Mutating a nanobody against the gp18 domain protein

The target was the cyanophage baseplate Pam3 plug gp18 domain-containing protein from Acetobacteraceae bacterium.

Target sequence: MSEAFLIPISALSDQKFTLEIQNQKLQLHLRQRKYGLYCDLWINDVLRLAGRLCLDRTFLLQDSTRPLQGDFIFIDTQGQEDPDYSALGERFKLYFQSM

Starting nanobody, numbered sequentially along the chain: QVQLVESGGGLVQAGGSLRLSCAASGNLPEISTMGWYRQTPGSQRELVATISVRGGGFAGNTNYVDSVKGRFTISGDNAKNTVYLQMSSLKPEDTAVYYCNLRITNKRLQIRADYWGQGTQVTVSS

In silico complex, binder last:
């Protein structure tokens, strides 16, 4: 069974945090812009996503997961809207879903 | 990132005392660890003290680096979602920026997340 881990995040228009997943160093930078929430993501200090638009129920890394066995996904717990900074962590939750 | 806000730092004479506070916003995970680290310029952050979090509240399990045992006490206030570091018998070598940390682990999924505050300066004059 795939499993999901809730990544605690805050309702901020700009935040950056570091995770260690499967012995890989990850850094995520979430920035709210006029038309959506965007993510930059590094794996072991190598940029893997540059300005990826975050969408509801859509995997973030997609083809760029290696060496991770899994991916990130935003879930709107109250509907099917794309994530917005004002309700990150509460309405809009970020999960890591293992493979 | 989860917001951790430190306060209580400052300048104090050797032998004096300070109490650092770290307020956490947001929900604490059911199983995690909060703590204090310190850093001097040019060095890596070093662990000072930790306290376990169980069921979203502070449990009694604490740990200290040897250099602060008997002088520093870590504690938590569940109602305020706040961790404290009571520092006494301060020495010039305790001078550093003190950072609050929340560490979340999931061994089954091989996940570790570390959340850091912005730091508060502690300066101990001789």
């Amino acid at each position: 069974m795939s499993e999901a881990f809730l990544i605690p995040i805050s309702a901020l228009s700009d935040q950056k945090f570091t995770l260690e997943i499967q012995n890989q160093k990850l850094q995520l930078h979430l920035r709210q812009r006029k038309y959506g929430l965007y993510c930059d993501l590094w794996i072991n200090d190598v940029l893997r996503l540059a300005g990826r638009l975050c969408l509801d129920r859509t995997f973030l890394l997609q083809d760029s997961t290696r060496p991770l066995q899994g991916d990130f996904i935003f879930i709107d717990t109250q509907g099917q809207e794309d994530p917005d900074y004002s309700a990150l962590g509460e309405r809009f939750k970020l999960y890591f879903q293992s493979m | 990132q989860v917001q951790l806000v430190e306060s209580g730092g400052g300048l104090v004479q050797a032998g004096g005392s300070l109490r650092l506070s770290c307020a956490a916003s947001g929900n604490l995970p059911e199983i995690s660890t909060m703590g204090w680290y310190r850093q001097t310029p040019g060095s890596q952050r070093e662990l000072v003290a930790t306290i376990s979090v169980r069921g979203g509240g502070f449990a009694g399990n604490t740990n200290y680096v040897d250099s602060v045992k008997g002088r520093f006490t870590i504690s938590g206030d569940n109602a305020k979602n706040t961790v404290y570091l009571q520092m006494s018998s301060l020495k010039p070598e305790d001078t550093a920026v003190y950072y609050c940390n929340l560490r979340i682990t999931n061994k089954r999924l091989q996940i570790r997340a570390d959340y850091w505050g912005q730091g508060t300066q502690v300066t101990v004059s001789s």

Every structure here was computed, and every verdict on binding was inferred from those models without measurement.

The first candidate was N106F+I111D, in the binder's CDR3 loop. Asn106 lay against target Phe5, and Ile111 against target Phe5 and Ile21. The incumbent, at this point the starting design, was predicted to remain the better binder. The candidate could not be placed reliably on the target. Burying a charged aspartate against hydrophobic residues was a likely cost, though the two effects were not separated.

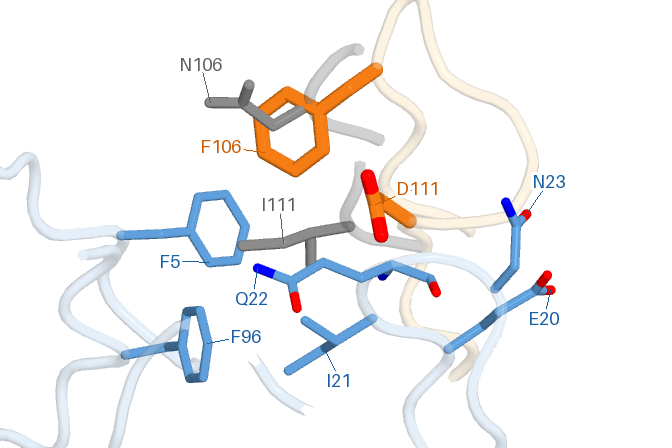
N106F+I111D overlaid on the earlier pose near target Phe5 and Ile21, with old side chains gray, new ones orange and target residues blue. Only one of the repeated predictions is pictured each time, with dashes for its possible hydrogen bonds; the description keeps to bonds found in a majority of the models.

D114R reversed the charge of a CDR3 residue that only grazed target Thr18. The binder bearing it was predicted to stick less well than the incumbent. No dependable binding position emerged, and so slight an original contact did not explain why.

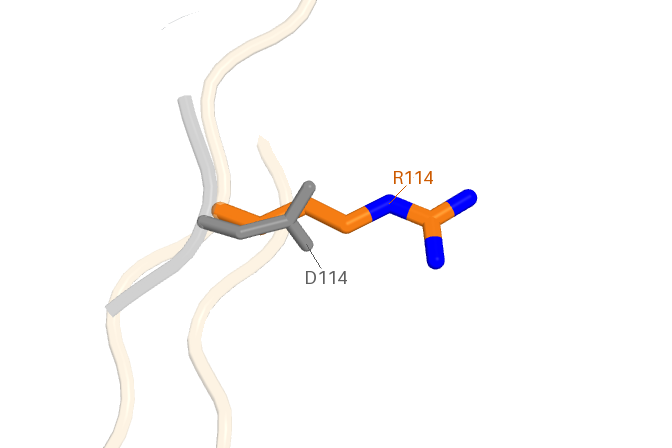
D114R, with no target residue close enough to be drawn.

A113P changed the neighbouring alanine, which brushed target Thr18 and Leu19. With proline in place, the binder appeared in the models to underperform the incumbent. Its placement was uncertain. Proline restricts the backbone, and may have disturbed the adjacent main-chain hydrogen bond between binder Arg112 and target Glu20.

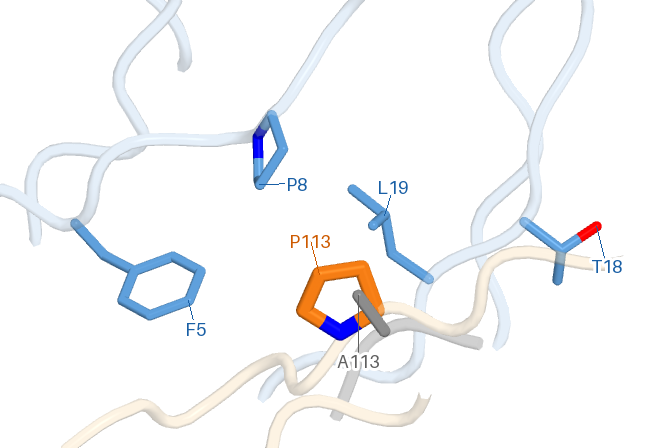
A113P overlaid on the earlier pose near target Thr18 and Leu19.

Y115F removed the hydroxyl from a CDR3 tyrosine that rested on target Pro8 and hydrogen-bonded to its backbone. The incumbent was predicted to be roughly matched, and was kept. Phenylalanine held the Pro8 contact without the hydrogen bond, suggesting that the ring mattered more than the hydroxyl.

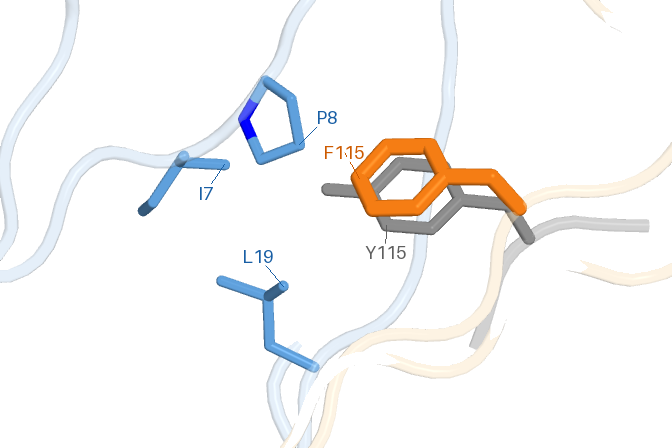
Y115F beside target Ile7, Pro8 and Leu19.

A113F returned to the alanine at the edge of target Thr18 and Leu19. The binder bearing it was predicted to stick better and became the incumbent. Phe113 reached target Pro8, Phe17 and Leu19, probably filling a hydrophobic space that a methyl group had left open. Elsewhere, binder Gln1 came to rest against target Ser10, and binder Ile104 lost touch with Pro8.

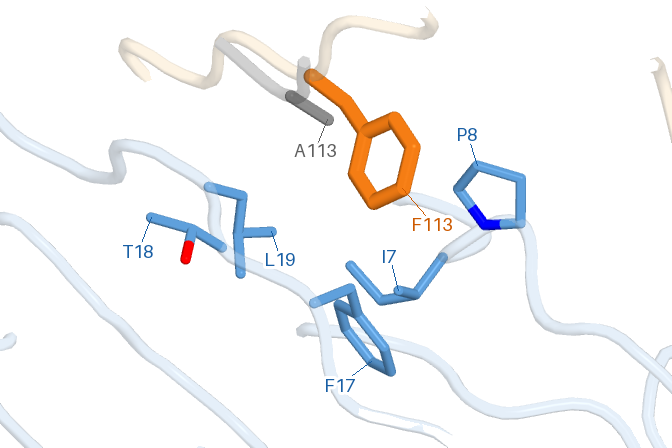
A113F among target Pro8, Phe17 and Leu19.

Q110T+R112T altered two CDR3 residues that lay against target Gln22 and Glu20, respectively, and formed backbone-to-backbone hydrogen bonds with them. Arg112 also made a salt bridge to Glu20. With both threonines in place, the binder was expected to underperform the incumbent. It found no convincing position. The shorter, branched side chains may have fitted poorly here, but neither could be blamed individually.

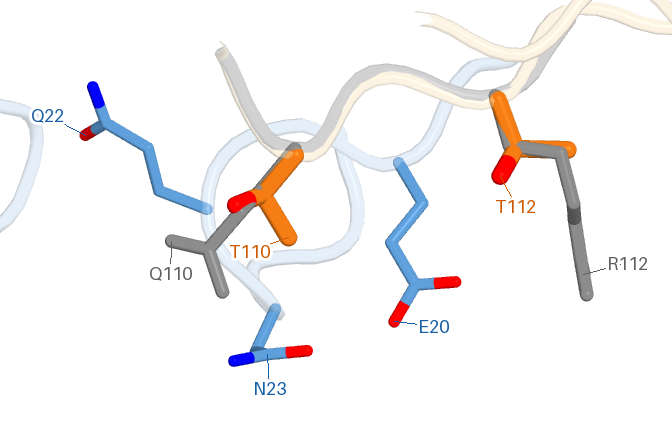
Q110T+R112T near target Glu20, Gln22 and Asn23.

I104R replaced a CDR3 isoleucine that touched target Phe5. The incumbent was predicted to be the better binder by far. The candidate had no reliable placement, plausibly because a long, charged side chain suited this nonpolar contact badly.

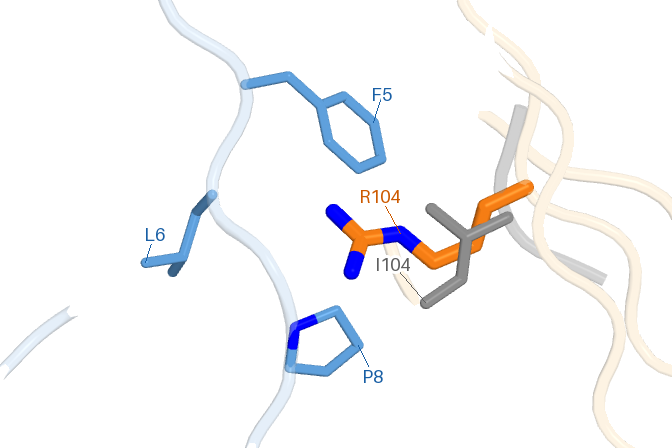
I104R near target Phe5, Leu6 and Pro8.

R112A removed the arginine side chain that lay along target Glu20 and paired with its charge. The binder bearing it was predicted to stick about as well as the incumbent, which stayed. Ala112 kept the backbone hydrogen bond, while binder Arg103 took up a salt bridge to Glu20. That compensation may explain why the side chain was dispensable, and it suggested that losing Arg112's charge did not alone account for the threonine pair's result.

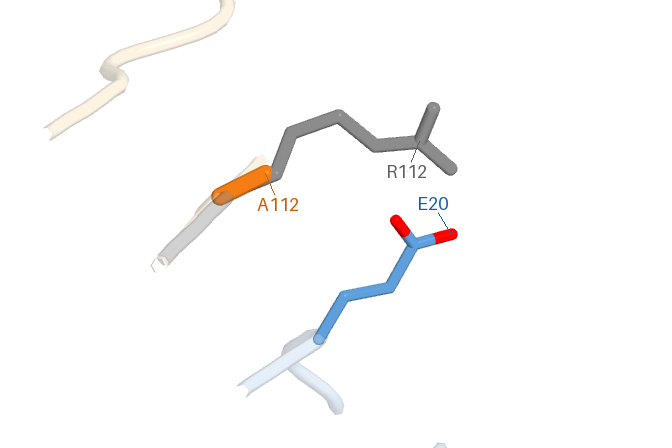
R112A beside target Glu20.

Y115W enlarged a ring whose only contact in the incumbent was with target Pro8. With tryptophan in place, the binder was predicted to outbind the incumbent, and it took over, carrying A113F along. Trp115 still touched only Pro8. Aromatic faces stack well on proline, and the broader indole probably covered it better than either single ring had.

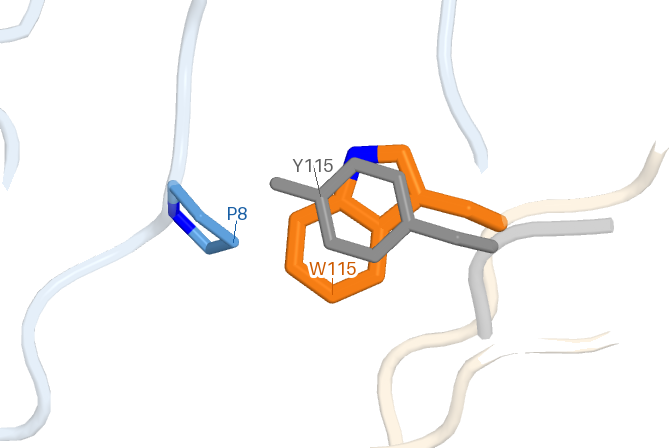
Y115W against target Pro8.

I111P changed the isoleucine now nestled among target Phe5, Ile21 and Phe96. The incumbent was expected to remain much the better binder. The models could not settle on a bound arrangement. Proline probably both lost hydrophobic contact and distorted the backbone between binder residues 110 and 112, each hydrogen-bonded to the target.

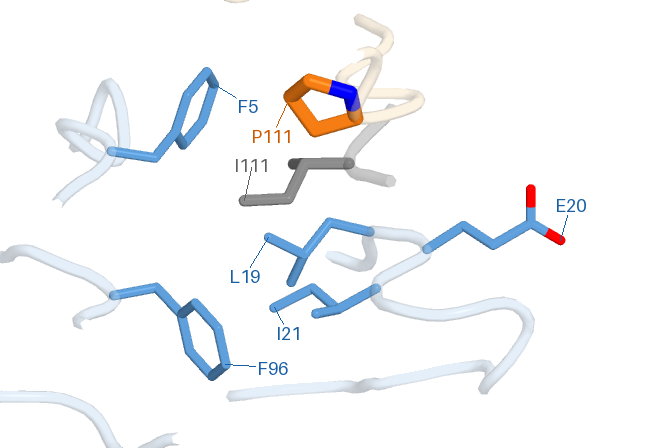
I111P overlaid on the earlier pose near target Phe5, Ile21 and Phe96.

I111Y+F113W enlarged that same isoleucine together with the phenylalanine lying on target Pro8, Phe17 and Leu19. The binder bearing both was predicted to stick far worse than the incumbent. No trustworthy complex resulted. Crowding was a reasonable guess, although either ring could have caused it.

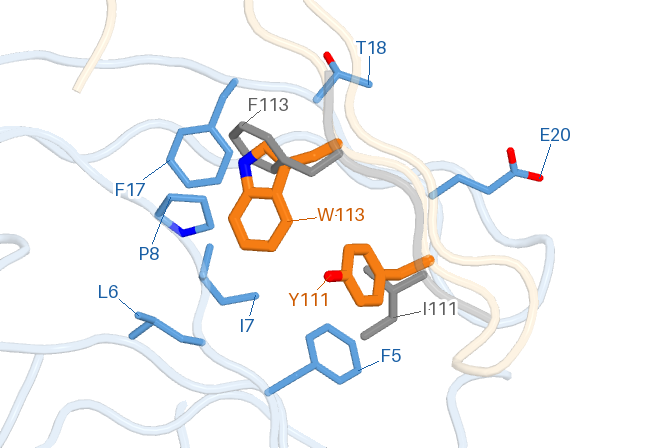
I111Y+F113W near target Phe5, Pro8 and Phe17.

L109F replaced a CDR3 leucine that contacted target Glu3 and Phe5. With it in place, the binder appeared in the models to fall far short of the incumbent. Phe109 touched target Glu3, Ala4, Phe96 and Ser98 and formed a backbone hydrogen bond with target Gln22, but left Phe5. The ring may have shifted the loop out of a better fit, despite its new contacts.

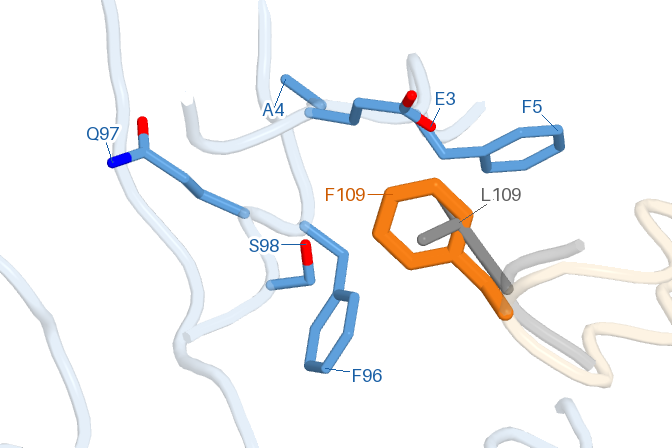
L109F near target Glu3, Ala4, Phe96 and Ser98.

I104V trimmed one carbon from a side chain that, in this incumbent, reached target Phe5 and Pro8. The incumbent was predicted to stay far ahead. Val104 made no lasting target contact, and binder Ile111 lost target Phe96. Taken with the arginine result, this suggested that the position needed both nonpolar character and isoleucine's reach.

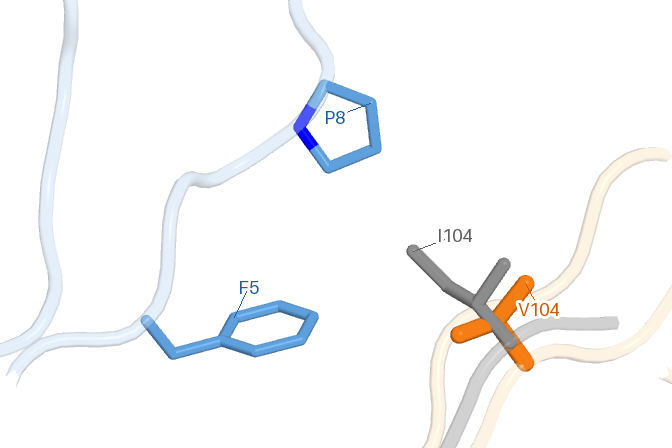
I104V near target Phe5 and Pro8.

L109H+I111M changed the leucine on target Glu3 and Phe5 and the isoleucine on target Phe5, Ile21 and Phe96. The binder bearing them was expected to stick much less well than the incumbent. Its position was unresolved. Histidine's polarity or methionine's length and flexibility could have spoiled the fit around Phe5.

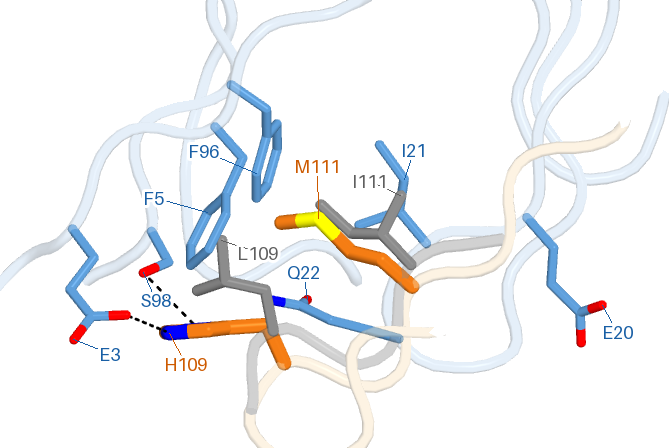
L109H+I111M near target Glu3, Phe5, Ile21 and Phe96.

R108N+L109W changed the same leucine along with a CDR3 arginine that lay against target Glu3 and formed a salt bridge with it. With both in place, the binder was predicted to underperform the incumbent severely. It could not be docked with confidence. Asparagine could not supply the charge, and tryptophan may have been too bulky, but their shares were unknown.

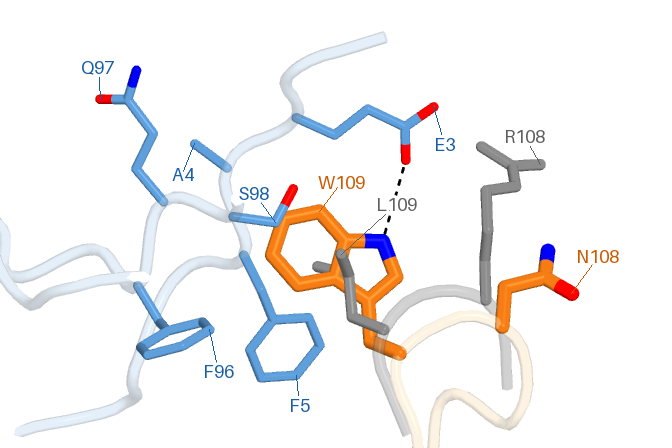
R108N+L109W near target Glu3, Phe5 and Phe96.

K107P+I111V combined a change at a CDR3 lysine lacking any stable target contact with a shortening of the isoleucine on target Phe5, Ile21 and Phe96. The incumbent was predicted to be outperformed, and both mutations were carried forward. Pro107 also stayed clear of the target. Val111 kept Phe5 and Ile21 but not Phe96, while binder Leu109 gained target Ser98. Proline may have stiffened the loop, or valine may have let it seat better. Neither was tested alone.

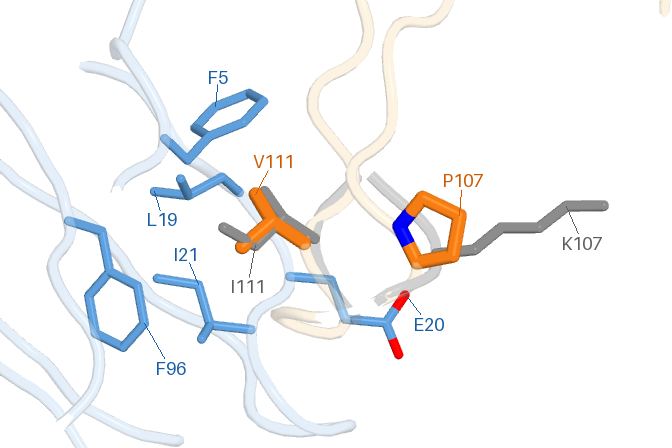
K107P+I111V, with target Phe5, Ile21 and Phe96 drawn.

M34V+L109T changed a CDR1 methionine with no regular target contact and the leucine now touching target Glu3, Ala4, Phe5 and Ser98. The binder bearing them was predicted to stick far worse than the incumbent. No reliable placement was found. The leucine was the more obvious suspect, though an indirect effect of M34V was possible.

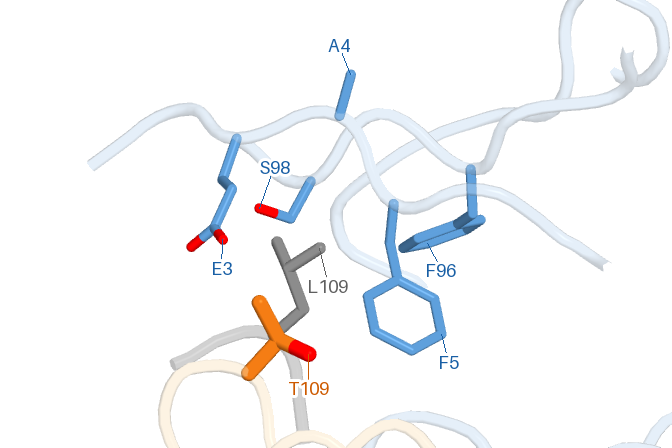
The L109T mutation near target Glu3, Ala4, Phe5 and Ser98.

L109T was then tried alone, replacing the leucine at those same target contacts. With it in place, the binder was expected to underperform the incumbent by a wide margin. Its placement was again uncertain, so this mutation was sufficient for a large predicted loss without M34V. Threonine was probably too short and polar to stand in for leucine.

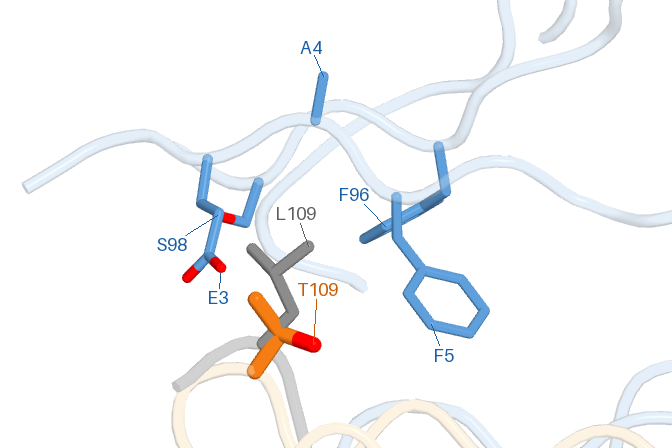
L109T near target Glu3, Phe5, Phe96 and Ser98.

The best design overall carried K107P+I111V+A113F+Y115W. It was predicted to bind far better than the starting nanobody, although its modelled interface was only moderately certain.

Final sequence: QVQLVESGGGLVQAGGSLRLSCAASGNLPEISTMGWYRQTPGSQRELVATISVRGGGFAGNTNYVDSVKGRFTISGDNAKNTVYLQMSSLKPEDTAVYYCNLRITNPRLQVRFDWWGQGTQVTVSS

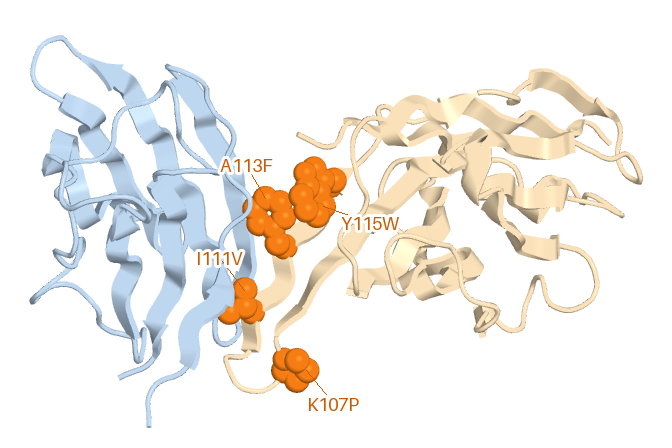
The final complex, with the target pale blue, the binder pale orange and the changed side chains as orange spheres.

The predictions favored a CDR3 that laid well-fitted hydrophobic side chains across target Phe5, Pro8 and their neighbours. Around Phe5 they favored aliphatic binder residues: isoleucine at 104, leucine at 109, and isoleucine at 111 or valine there alongside Pro107. Around Pro8 they favored aromatic ones: phenylalanine at 113, which also reached target Ile7, Phe17 and Leu19 in the final model, and tryptophan at 115.

Polar contacts bordered this patch. Binder residues 110 and 112 paired their backbones with target Gln22 and Glu20, while binder Asn106 and Arg108 engaged target Glu3, though neither was tested alone. The Arg112 side chain and the Tyr115 hydroxyl appeared dispensable. The predictions argued against proline at 111 or 113, arginine at 104 or 114, shortening Ile104, and exchanging Leu109 for either an aromatic ring or a small polar side chain.